Engineer: The target is a PqqD family protein from Planctomycetota: MLELNYRVTPDPDVVITELEGKEAVLLHLGTKMYFTLNETGLRIWQMLSSGLTAGEISEIIQNEFDVLPEKARESVLKLIHELIREKLVKVVDG

The starting binder is a nanobody: EVQLQASGGGLVQAGGSLRLSCAASGRTSITNSMAWFRQAPGKEREFVTAILSALGDTSYTDSVKGRFTISRDNAKNTVYLEMNSLKPEDTAVYYCATHSSSIGRIRVFSDDYDYWGQGTQVTVSS

How does it sit on the target?

Analyst: It has no reliably predicted placement. Every structure and outcome here is computed, and none comes from a binding measurement. Numbering runs sequentially along each chain, without an antibody scheme.

Engineer: What should the binder changes A54Y/R107L do to complex formation?

Analyst: They are predicted to disfavour it. CDR2 gains an aromatic ring and CDR3 loses a positive charge, but neither design has a dependable pose, so contacts cannot explain why. The start remains the baseline, our best design so far.

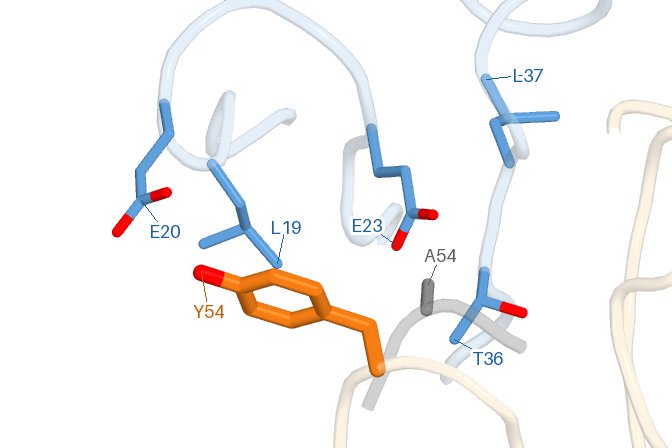
A54Y near target E23 and T36, with the old side chain gray, the new one orange and target residues blue. In every panel, a dashed line is a polar contact in that particular model; a bond that most other predictions lack is treated as absent in the text.

Engineer: Does I103L, in CDR3, damage the interface?

Analyst: No, it likely benefits binding and becomes the baseline. A defined pose emerges, with L103 nestled among target F35, L37, E82, L83 and L88. Both isomers are hydrophobic, so leucine's branching, farther from the backbone, presumably fits this largely nonpolar pocket better.

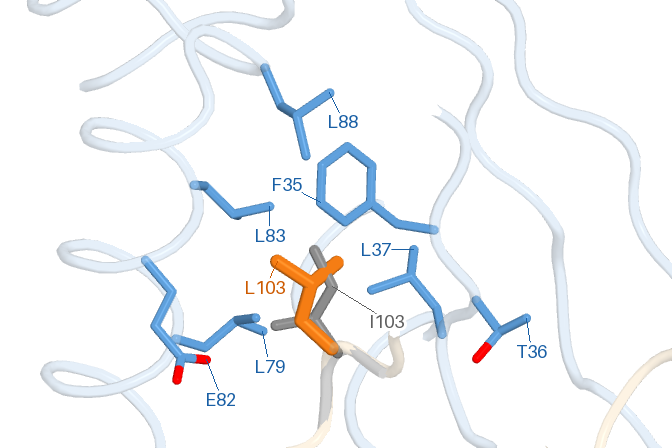
I103L with target F35, L37, E82, L83 and L88.

Engineer: Is N32H/L103S worse at binding than the baseline?

Analyst: Yes, far worse in the prediction, and its placement becomes uncertain. N32 in CDR1 only grazes target T36 and N38, whereas L103 fills the pocket. Losing leucine is the natural suspect, though this variant cannot separate the changes.

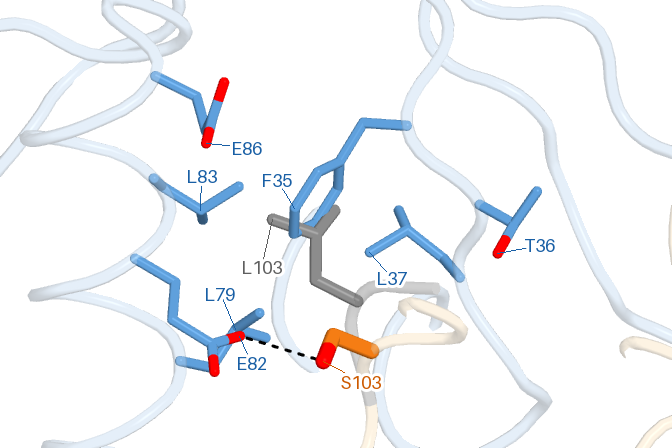
L103S with target F35, L37, L79 and L83.

Engineer: What is the forecast for S29T, in CDR1?

Analyst: Complex formation is predicted to be essentially unaffected. Serine only brushes target N38, and threonine makes no lasting contact, so little seems to be at stake. The baseline keeps S29.

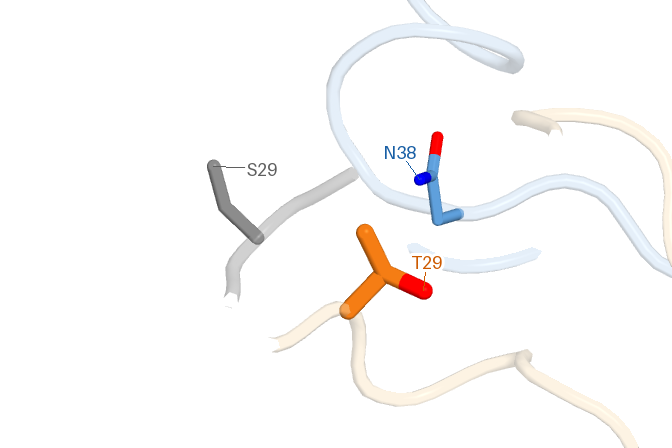
S29T with target N38.

Engineer: Would L103F harm the interface?

Analyst: Yes, binding likely suffers, and the pose is no longer clear. Phenylalanine is hydrophobic too, but its rigid ring may be too bulky for the space leucine occupies between target F35 and L83.

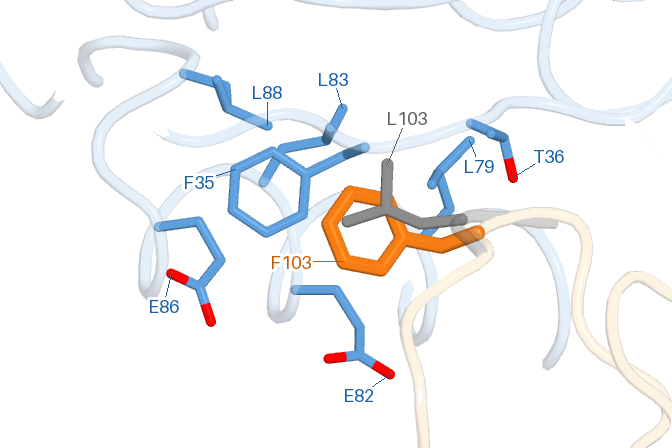
L103F with target F35, L79, L83 and L88.

Engineer: Does L103S alone bind less well than the baseline?

Analyst: Yes, it is predicted to be worse, with no settled pose. Small, polar serine probably cannot replace leucine's nonpolar packing. The drop is larger with N32H included, suggesting that histidine adds a cost in that pair.

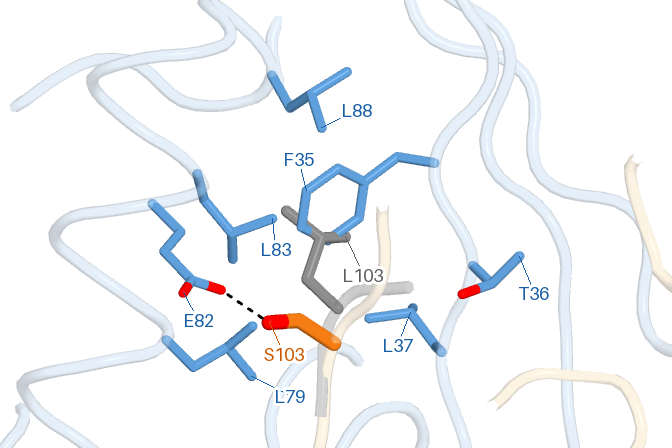
L103S with target F35, L37, L83 and L88.

Engineer: How should L52D, in CDR2, affect complex formation?

Analyst: The prediction is unfavourable. Leucine rests against target Y34, while aspartate merely skims target T36. Binder D57 also loses its packing against that tyrosine, and binder S100 its backbone hydrogen bond to target K78. A charge in place of a nonpolar contact seems to unsettle the wider interface.

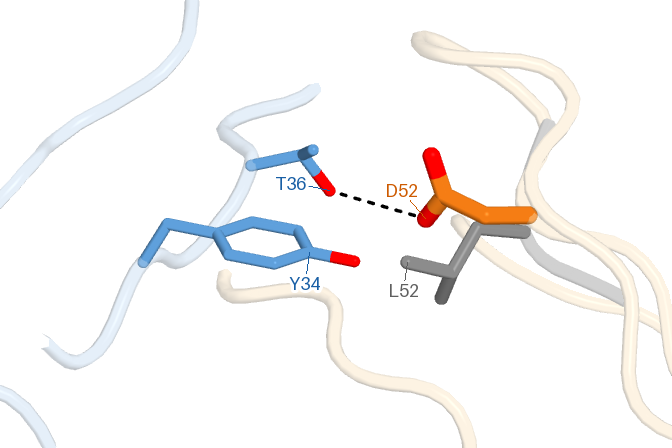
L52D with target Y34 and T36.

Engineer: Can you tell me whether A54H hurts the interface?

Analyst: Binding likely holds. Alanine lies against target T36 and histidine against target E23, apparently an even trade. The baseline keeps A54.

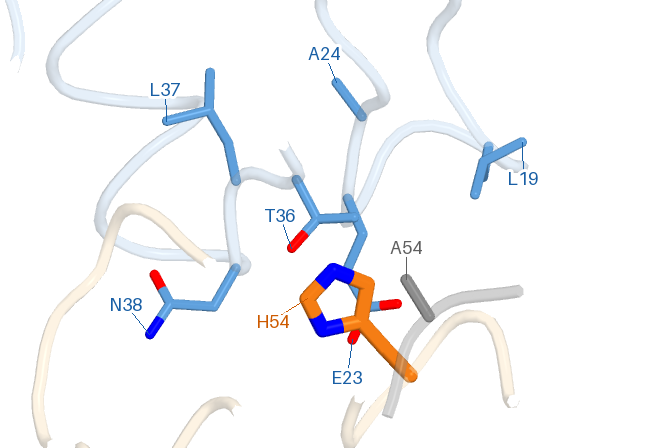
A54H with target E23 and T36.

Engineer: Is the H99R variant a poorer binder than the baseline?

Analyst: No, it is predicted to be better and is carried forward. In CDR3, histidine's hydrogen bond to target E82 becomes a salt bridge, plausibly outweighing the nearby positive charge of target R85. Elsewhere, binder A54 gains contact with target E23, and binder R105 exchanges a salt bridge with target E86 for a hydrogen bond to the backbone of target Y34.

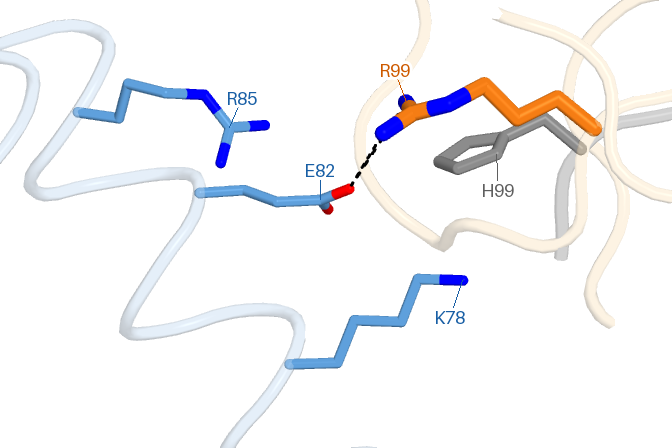
H99R with target K78, E82 and R85.

Engineer: What do you expect from R99N/G104I, both in CDR3?

Analyst: Complex formation is predicted to be disfavoured. N99 loses the bridge to target E82 and finds no stable partner. I104 keeps glycine's backbone hydrogen bond with target T36 and adds packing against target T36 and N38. Binder R105 regains its bridge to target E86 but leaves target M33, while binder A54 and S100 lose target E23 and K78, respectively. Either change could be responsible.

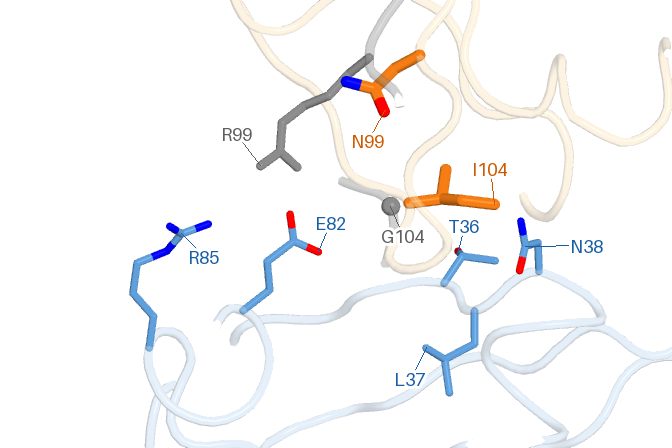
R99N/G104I with target T36, N38, E82 and R85.

Engineer: Does G104Q damage the interface?

Analyst: Yes, binding likely suffers greatly, and no reliable pose remains. Glycine pairs backbone to backbone with target T36, on a strand. That close approach may favour its small size and flexibility, although isoleucine retains the bond, so a side chain is not strictly excluded.

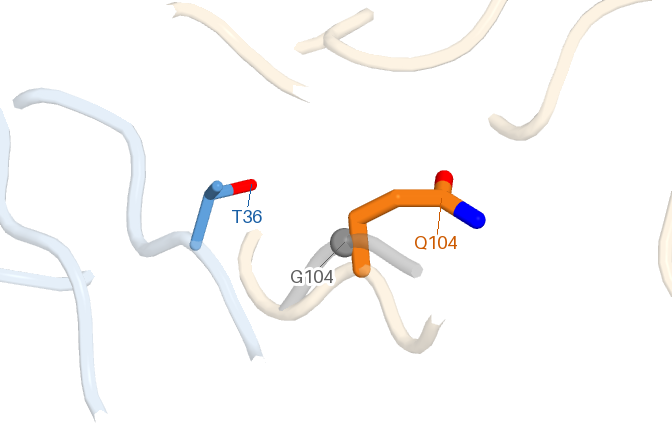
G104Q with target T36.

Engineer: Is S53L/L55I, in CDR2, worse than the baseline?

Analyst: No, predicted binding is better, and both changes are kept. Position 53 has no persistent target contact before or after. I55 retains leucine's packing against target Y34 and T36 but loses target V25, and binder R105 loses its hydrogen bond to target Y34. These contacts do not explain the gain, and neither change can be credited alone.

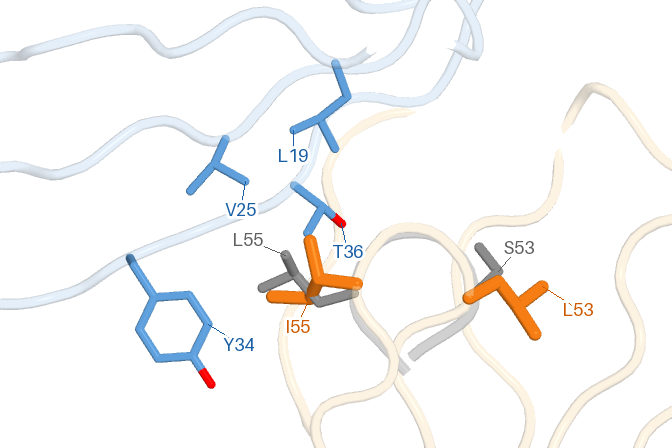
S53L/L55I with target V25, Y34 and T36.

Engineer: What would S29D do to complex formation?

Analyst: It is predicted to leave it about the same, so S29 stays. In this baseline, serine hydrogen-bonds to target N38 through its backbone. Aspartate does likewise, which may be why the side chain matters little.

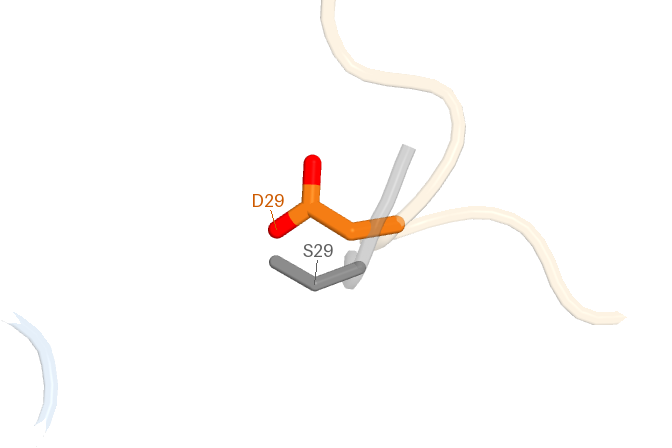
S29D, with no target residue close enough to be drawn.

Engineer: Would N32P weaken the interface?

Analyst: No, it likely helps binding and joins the baseline. Both residues make only glancing contact with target T36, so the contacts offer no explanation. Proline restricts the backbone and might hold CDR1 in a useful shape.

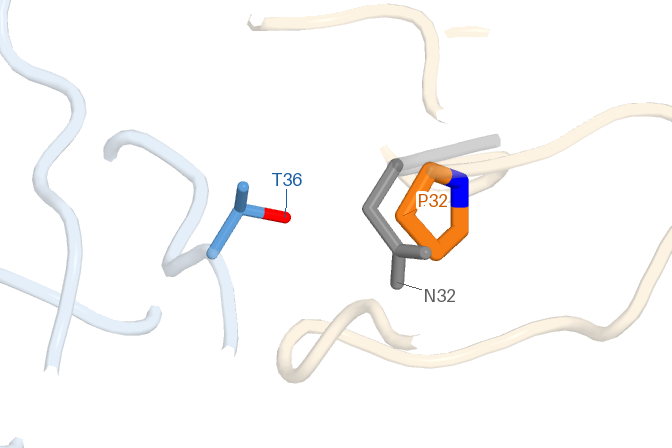
N32P with target T36.

Engineer: Does P32Q/S102R bind worse than that baseline?

Analyst: Yes, it is predicted to be worse, despite added contacts. Q32 hydrogen-bonds to target T36 and N38. In CDR3, R102 keeps serine's backbone pairing with target N38 and packing against target L79, and reaches target T40, G41 and S75. However, serine's additional hydrogen bond to target N38 gives way to packing. Losing that bond or proline's rigidity, or confining two long polar side chains, may cost more than the new contacts return.

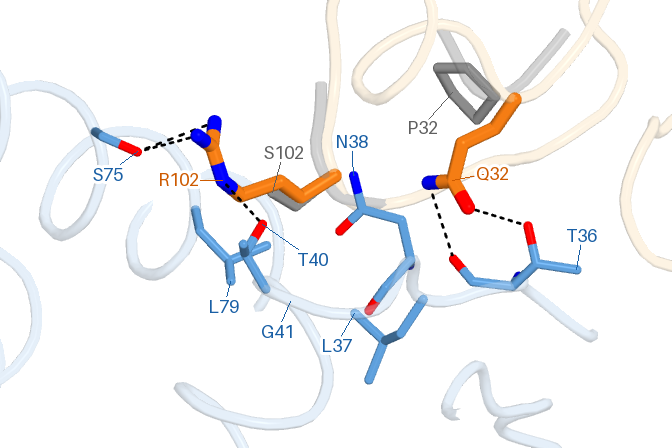
P32Q/S102R with target T36, N38, T40, G41, S75 and L79.

Engineer: What is the prediction for L103A/R105L?

Analyst: Complex formation is expected to be strongly disfavoured, with no trustworthy placement. Alanine is probably too short to fill leucine's pocket, and the other change removes a CDR3 arginine that lies against target M33 and F35. Their separate costs are unknown.

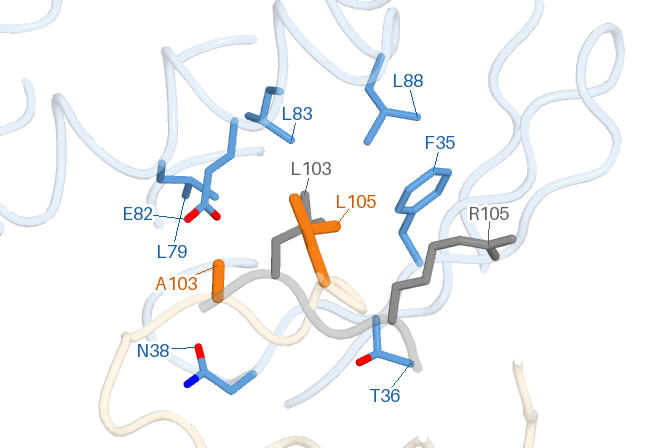
L103A/R105L with target F35, E82, L83 and L88.

Engineer: Is L103K harmful to the interface?

Analyst: Yes, binding likely suffers badly, and the pose becomes uncertain. Lysine would bring a charge into leucine's mostly nonpolar pocket, a cost that nearby target E82 apparently cannot offset.

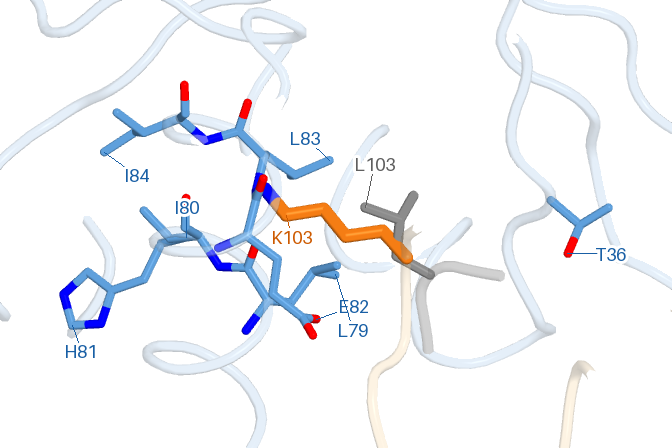
L103K laid onto the earlier design's pose, with target T36, L79, E82 and L83.

Engineer: Which design is best overall?

Analyst: The one carrying N32P/S53L/L55I/H99R/I103L: EVQLQASGGGLVQAGGSLRLSCAASGRTSITPSMAWFRQAPGKEREFVTAILLAIGDTSYTDSVKGRFTISRDNAKNTVYLEMNSLKPEDTAVYYCATRSSSLGRIRVFSDDYDYWGQGTQVTVSS

It is predicted to bind far better than the start, with a confidently modelled interface.

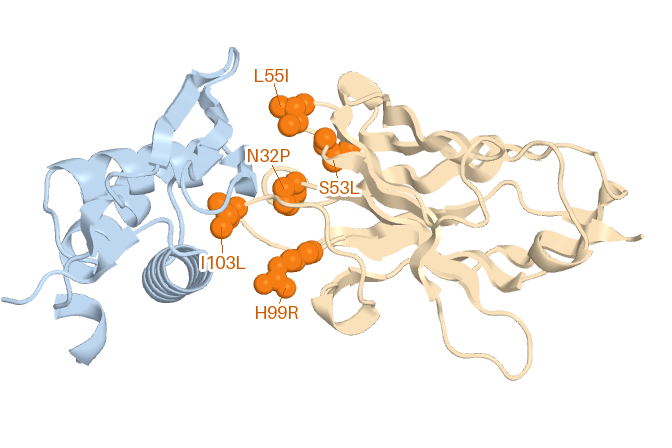
The whole final complex, with the target pale blue, the binder pale orange and side chains that differ from the start as orange spheres.

Engineer: What does this target want from a binder?

Analyst: The predictions favour an interface centred on CDR3. Leucine suits binder position 103, in the pocket lined by target F35, L37, L83 and L88. Flanking it, small S102 and G104 pair their backbones with target N38 and T36. Arginine is favoured at 99, opposite target E82. Binder R107 bridges to target E86 and binder R105 covers target M33 and F35, though neither is tested alone.

In CDR2, the favoured design sets nonpolar L52 and I55 against the target strand bearing Y34 and T36, with I55 supported only together with L53. Proline is preferred at binder position 32, while 29 and 54 tolerate the single changes tried.

The predictions argue against aspartate at 52, glutamine at 104, and a small polar, charged or aromatic residue at 103. They favour a close fit in that pocket and complementary charge beside it over simply adding contacts.